Scientist: The target is a bacterial protein-tyrosine-phosphatase: MKDFMKRFHILVVCTGNICRSPMAERMLQHFMPEHFKEIVTVSSAGTDALHGNQATAFAVQAMKLYGIDISDHRARRLNRSMVAEADLILAMEQYHLKIIRVMKLFAAGKAHLLNRFDNSRKPCGVPDPMGGGLDLYTESAKLIHNCLEGFYVYLEERIDA

The starting nanobody, numbered sequentially along its chain, is: QVQLVESGGGLVQAGGSLTLSCVASGRTISDFAMGWFRQAPGKEREFVAAIRGSRRLTNYADSVKGRFTISRDDAKNTVYLQMNSLKPEETAVYYCAANEDGGLGVLEEFYDYWGQGTQVTVSS

A model of the two together, with the target as the first chain:
Amino acid sequence: MKDFMKRFHILVVCTGNICRSPMAERMLQHFMPEHFKEIVTVSSAGTDALHGNQATAFAVQAMKLYGIDISDHRARRLNRSMVAEADLILAMEQYHLKIIRVMKLFAAGKAHLLNRFDNSRKPCGVPDPMGGGLDLYTESAKLIHNCLEGFYVYLEERIDA
Amino acid sequence: QVQLVESGGGLVQAGGSLTLSCVASGRTISDFAMGWFRQAPGKEREFVAAIRGSRRLTNYADSVKGRFTISRDDAKNTVYLQMNSLKPEETAVYYCAANEDGGLGVLEEFYDYWGQGTQVTVSS
């Protein structure tokens, strides 16, 4: 019997894949518990992304506050193949969840709002900082950061089950 | 008010190991992000590592990743920094710091409370 390395793929989804989802993707990778780094992979895409676009300058700056460099990020347009291949999908807003459901009927069971995992009583979704100043991007990064601990608890339970 | 007291510094040969401790008093630190910074002579204080909660959410400077491990013991209100494969350029005063907001940011301005530091000297 072949000994396969089990892979668990997380897909992060926002609209443009230049602000929120690149920040969330790279935070998830950066803070990933060591025992998951060999078996868990993370990517991101946008429902209306322009392929190859860089992360916005403010997203790059906001992530430096955590020591994370996302300047090499390149945007991808979300497609049905990405949705089908992901084991888990994390969306920024309810709108993204609706698009994912339309793309793949059974994806609803593996798709969640990222801020579902924030242990504080924060509003729904991670608001789009596009068009705002650095402070809005910094706020978005903080909201994403606050979701990580709860998400990794969920991930432990999901993978061990 | 939170007081932070570092210990465990000293002289160690290059390639050697050392464990730093930071005991907090005044308040329980279970909800804080706890971090280590260091300041080499003539240089700005720089981020080394930080940890939030008992769930091992951690952040490390690139220069120490894989060699240093931050950990905490909430029952003892204590944070540790295990330093392996030490290099001469890591000679510095090491400071324990606490961020009441719980974020793992890398800038010293995020940290509300600071210890007085402990000297680590790595000889070649």

Colleague: The structures are modeled, so every binding effect is a prediction.

Scientist: The first round is G103L, in the binder's CDR3, where Gly103 only grazes the target's His145. Is it worth pursuing for binding?

Colleague: Yes, it's predicted to bind better and becomes the baseline. Leu103 rests against the target's Lys142 and His145, probably covering helix surface that glycine leaves bare. In CDR2, Arg52 gains a hydrogen bond to His145, and Ser54 a backbone one to the target's Glu149.

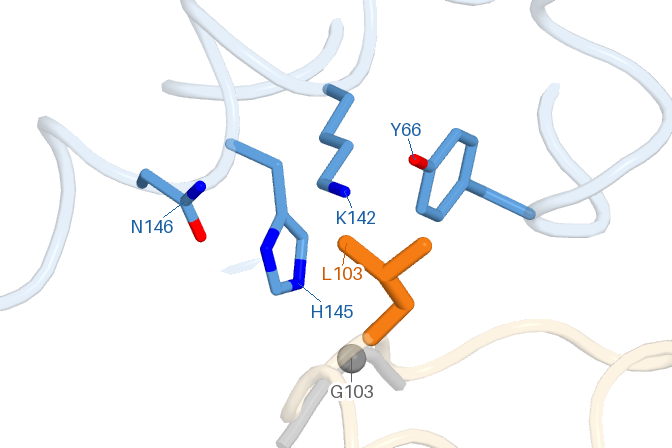
G103L beside the target's Lys142 and His145, with the old side chain gray, the new one orange and target residues blue. Here and below, any dashes link polar atoms that lie close in one sampled model; the text follows the consensus of the predictions, so the two can differ.

Scientist: Next is L107P in CDR3, where Leu107 brushes the target's Leu65. Is this variant going to bind worse?

Colleague: Yes, far worse in the prediction, with no reliable placement on the target. So light a contact hardly explains that. Proline may distort the loop beside the binder's Val106, whose backbone bonds to Leu65.

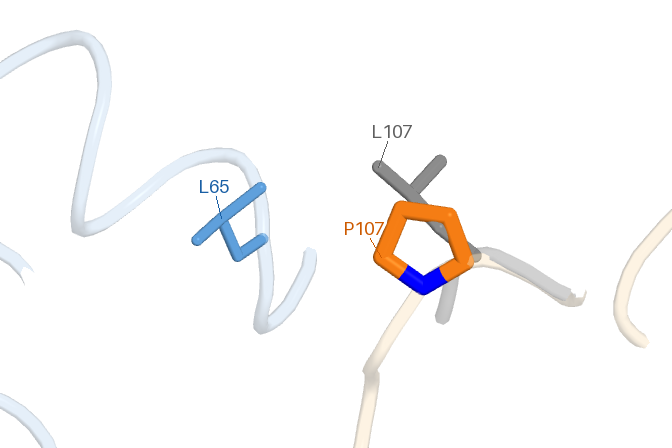
L107P laid onto the earlier design's pose, near the target's Leu65.

Scientist: The binder's Val106 also lies against the target's Tyr66 and Gly67. Compare V106I with the baseline: which binds more tightly?

Colleague: Neither; the predictions look equivalent, so valine stays. Isoleucine keeps the same contacts and backbone hydrogen bond, and its extra carbon apparently adds nothing useful.

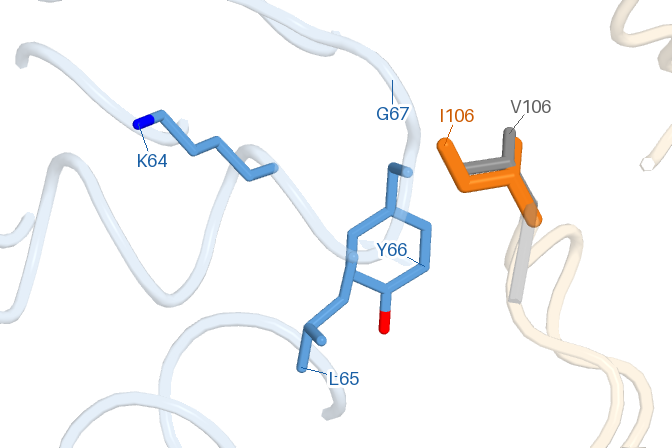
V106I with the target's Leu65, Tyr66 and Gly67.

Scientist: In CDR2, Leu57 nestles against the target's Leu148 and Tyr152. A labmate thinks L57W binds more poorly than the baseline. Is that true?

Colleague: Yes, predicted binding is far poorer, and the model can't settle on a docked arrangement. Tryptophan is hydrophobic too, but its broad rings may not fit where leucine does.

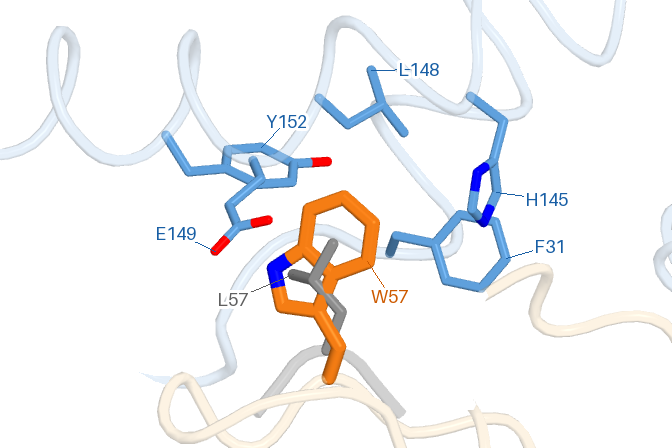
L57W with the target's Phe31, Leu148 and Tyr152.

Scientist: Then L57V puts a smaller side chain at that same Leu148 and Tyr152 contact. Is it worth pursuing?

Colleague: No, it's expected to bind far worse, again without a dependable pose. Valine may fall short of the patch. With larger and smaller both losing, shape seems to matter as well as hydrophobicity.

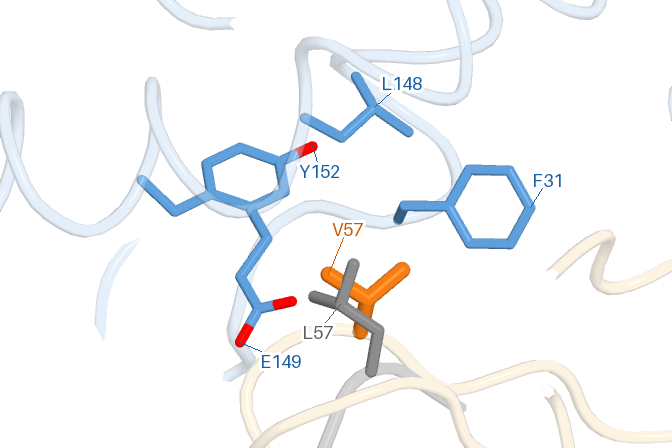
L57V with the target's Phe31, Leu148 and Tyr152.

Scientist: L57R offers Leu148 and Tyr152 a long, flexible side chain in place of leucine. Will it bind worse?

Colleague: Yes, the computed binding is far worse, and its position is uncertain. Arginine would bring a charge to a greasy patch. Leucine stays, apparently matching both the shape and the chemistry of this spot.

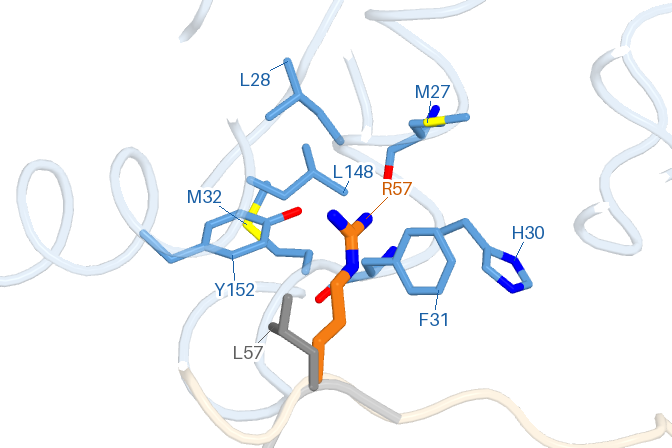
L57R laid onto the earlier design's pose, near the target's Phe31, Leu148 and Tyr152.

Scientist: In CDR3, Leu104 leans on the target's Phe31, and its backbone hydrogen-bonds to His145. Which binds more tightly, L104I or the baseline?

Colleague: The baseline, by a wide predicted margin. The variant has no trustworthy pose. Isoleucine is the same size but branches next to the backbone, which might upset both the fit against Phe31 and the hydrogen bond.

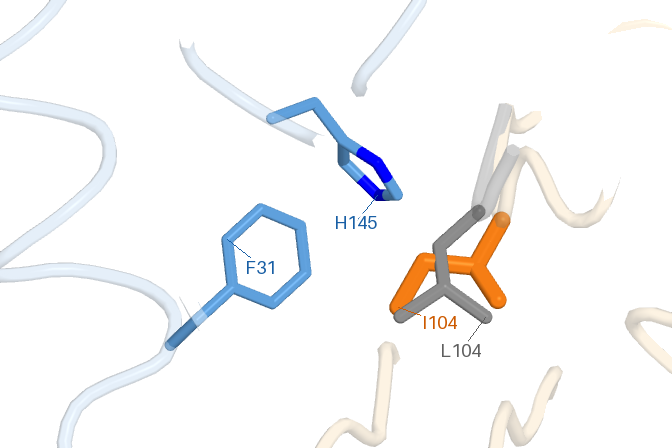
L104I with the target's Phe31 and His145.

Scientist: Now R55L/G105L. In CDR2, Arg55 lies against the target's Glu149 and Val153, makes a backbone hydrogen bond to Glu149 and forms a salt bridge with Glu156. In CDR3, Gly105 skims the target's Leu65 and Tyr66. My labmate expects poorer binding. What's your opinion?

Colleague: It's predicted to bind far more strongly, and becomes the baseline. Leu55 gives up the salt bridge, keeps the other contacts and adds the target's Tyr152. Leu105 settles onto Leu65 and Tyr66. The binder's Arg52 loses its hydrogen bonds to His145 and Asn146. Burying more nonpolar surface plausibly outweighs the polar losses, but I can't divide the credit between the swaps.

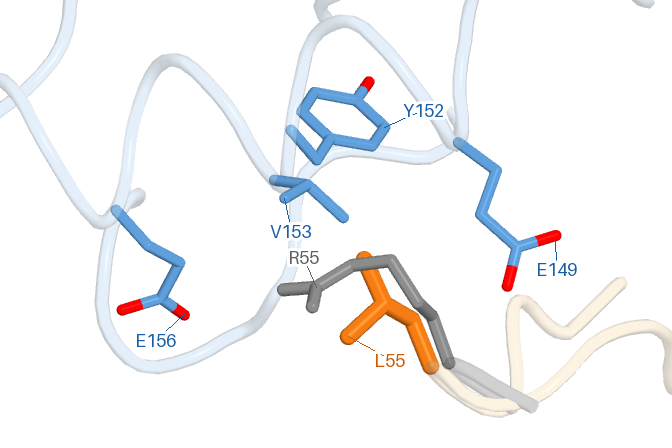
R55L with the target's Glu149, Tyr152, Val153 and Glu156.

Scientist: On this baseline, the binder's Leu107 still has only a glancing contact with the target's Leu65. Is L107P worth pursuing here?

Colleague: No, the prediction is again far worse, with no convincing docking. The same result in both backgrounds suggests this part of the loop can't accommodate proline.

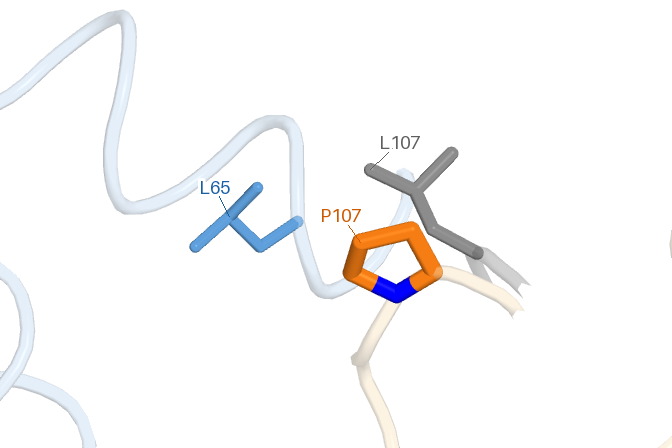
L107P laid onto the earlier design's pose, beside the target's Leu65.

Scientist: L105P replaces the binder leucine now covering the target's Leu65 and Tyr66. Is it going to bind worse?

Colleague: Yes, far worse as modeled, and the pose is unresolved. Proline has less reach and restricts the backbone, either of which could disturb this stretch of CDR3.

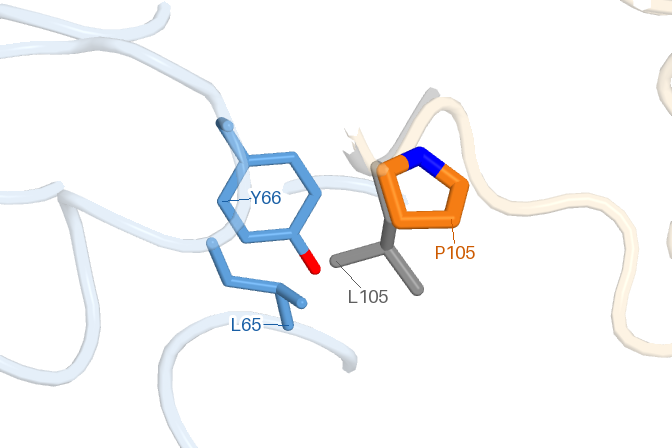
L105P with the target's Leu65 and Tyr66.

Scientist: T58L/L105I changes that same leucine on Leu65 and Tyr66, plus CDR2's Thr58, which just reaches the target's Phe31. Does the variant or the baseline bind more tightly?

Colleague: They're predicted to be about equal, so neither swap is kept. Ile105 covers the same residues and Leu58 stays peripheral. The binder's Arg52 regains its hydrogen bond to Asn146, while Ser54 and Leu55 lose theirs to Glu149. Position 105 seems to accept either hydrophobic shape, though opposing effects could be canceling.

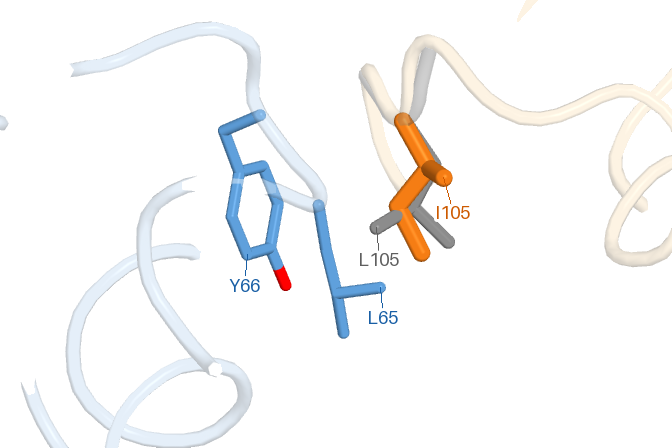
L105I with the target's Leu65 and Tyr66.

Scientist: In CDR2, Arg52 sits against the target's His145 and forms a salt bridge with Glu149. Is my labmate correct that R52F binds more poorly?

Colleague: No, it's predicted to bind more strongly, and it joins the baseline. Yet Phe52 has only faint contact with His145 and Glu149, so the contacts don't explain the gain. Perhaps the salt bridge doesn't repay the cost of stripping water from arginine, or the ring helps shape the loop.

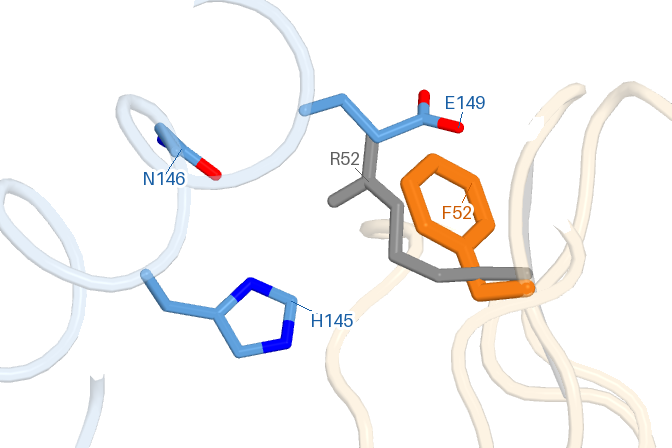
R52F with the target's His145, Asn146 and Glu149.

Scientist: Next comes N59S/F110Y. CDR2's Asn59 touches the target's Phe31 and hydrogen-bonds to His30 and the backbone of Tyr66. CDR3's Phe110 rests on the target's Leu65. Is the pair worth pursuing?

Colleague: No, predicted binding is worse. Tyr110 still meets Leu65, but Ser59 keeps only the bond to His30. I suspect serine is too short to bridge these parts of the target, though this pair alone can't establish that.

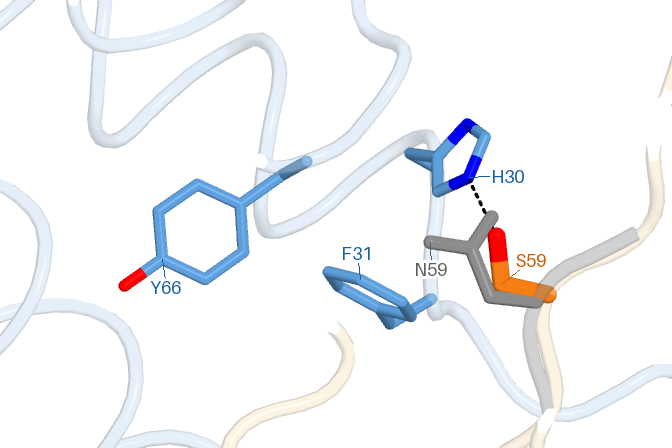
N59S with the target's His30, Phe31 and Tyr66.

Scientist: D101N/F110I lies entirely in CDR3. Asp101 grazes the target's Lys142, and Phe110 has its Leu65 contact. Will this bind worse?

Colleague: Yes, it's expected to bind far worse. Neither new residue holds a lasting contact with the target, although the binder's Leu107 moves onto Leu65. Losing the negative charge near Lys142, the aromatic ring's reach, or both could be responsible.

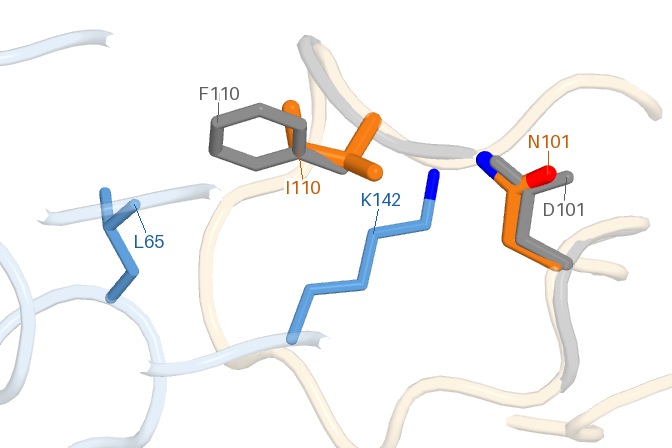
D101N/F110I with the target's Leu65 and Lys142.

Scientist: The binder's Leu103 lies along the target's Lys142 and His145. Compare L103F with the baseline: which binds more tightly?

Colleague: Neither, according to the predictions, so leucine stays. Phe103 also reaches the target's Asn146, and the binder's Leu57 picks up Leu148 again, without evident benefit. Leucine may already cover the useful surface here.

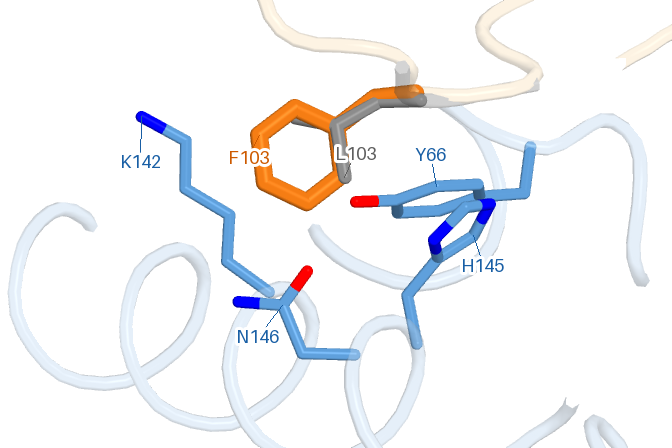
L103F with the target's Lys142, His145 and Asn146.

Scientist: Now F110Y alone changes the ring resting on the target's Leu65. My labmate suspects poorer binding. Do you agree?

Colleague: No, predicted binding is comparable, and the baseline stands. Tyrosine keeps the Leu65 contact, so its hydroxyl seems tolerated. That points to N59S as the likely cause of the loss with N59S/F110Y.

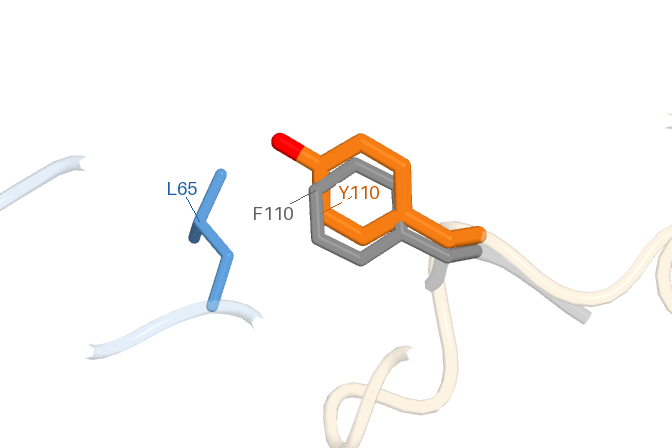
F110Y with the target's Leu65.

Scientist: F52L/G53A changes neighbors in CDR2. Phe52 lightly meets the target's His145 and Glu149, and Gly53 brushes Glu149. Is it worth pursuing?

Colleague: No, it's predicted to bind worse. Leu52 keeps those faint contacts, while Ala53 has no consistent one. The binder's Ser54 and Leu55 lose their backbone hydrogen bonds to Glu149, though Ser54 now presses against it and Leu57 against Leu148. Either swap could be shifting the loop. Those bonds also vanish in T58L/L105I at no net cost, so their loss may not be the whole explanation.

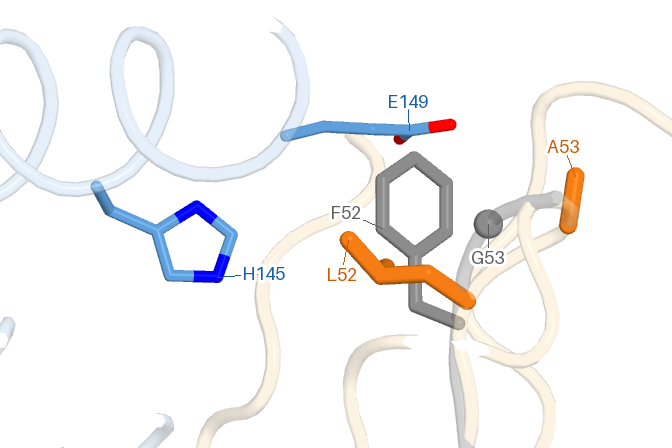
F52L/G53A with the target's His145 and Glu149.

Scientist: Which design comes out best overall?

Colleague: The one carrying R52F/R55L/G103L/G105L. It's predicted to bind far better than the start, with a confidently modeled interface. Its sequence is: QVQLVESGGGLVQAGGSLTLSCVASGRTISDFAMGWFRQAPGKEREFVAAIFGSLRLTNYADSVKGRFTISRDDAKNTVYLQMNSLKPEETAVYYCAANEDGLLLVLEEFYDYWGQGTQVTVSS

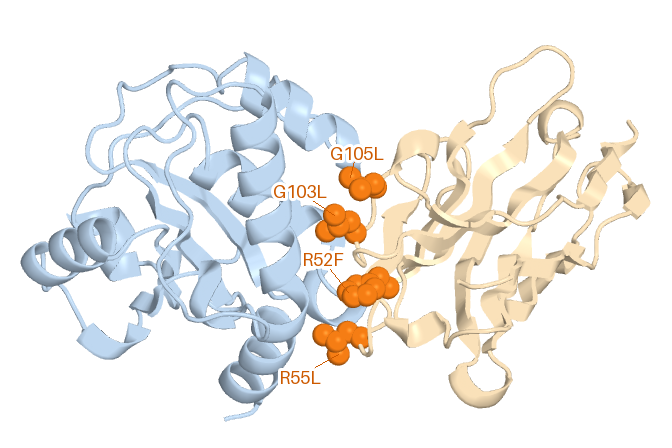
The whole final complex, with the target pale blue, the binder pale orange and side chains that differ from the start as orange spheres.

Scientist: So what does this target want from a binder?

Colleague: The predictions favor hydrophobic side chains fitted to a mostly helical surface. In CDR3, that means leucine or phenylalanine at 103 against the target's Lys142 and His145, leucine at 104 against Phe31, and leucine or probably isoleucine at 105 over Leu65 and Tyr66. Valine or isoleucine suits 106, whose backbone bonds to Leu65, and an aromatic ring at 110 keeps contact with that same residue.

In CDR2, they favor phenylalanine over arginine at 52, leucine at 55 and 57 around the target's Tyr152, and asparagine at 59 linking His30, Phe31 and Tyr66. The backbones of Ser54 and Leu55 bond to the target's Glu149, while the arginine salt bridges appear dispensable. The binder's framework Lys65 sits near the target's Lys37, a possible repulsion that remains untested.

They argue against proline at 105 or 107, isoleucine at 104, tryptophan, valine or arginine at 57, and probably serine at 59. D101N/F110I and F52L/G53A are also best avoided, though neither loss can be pinned on a single swap.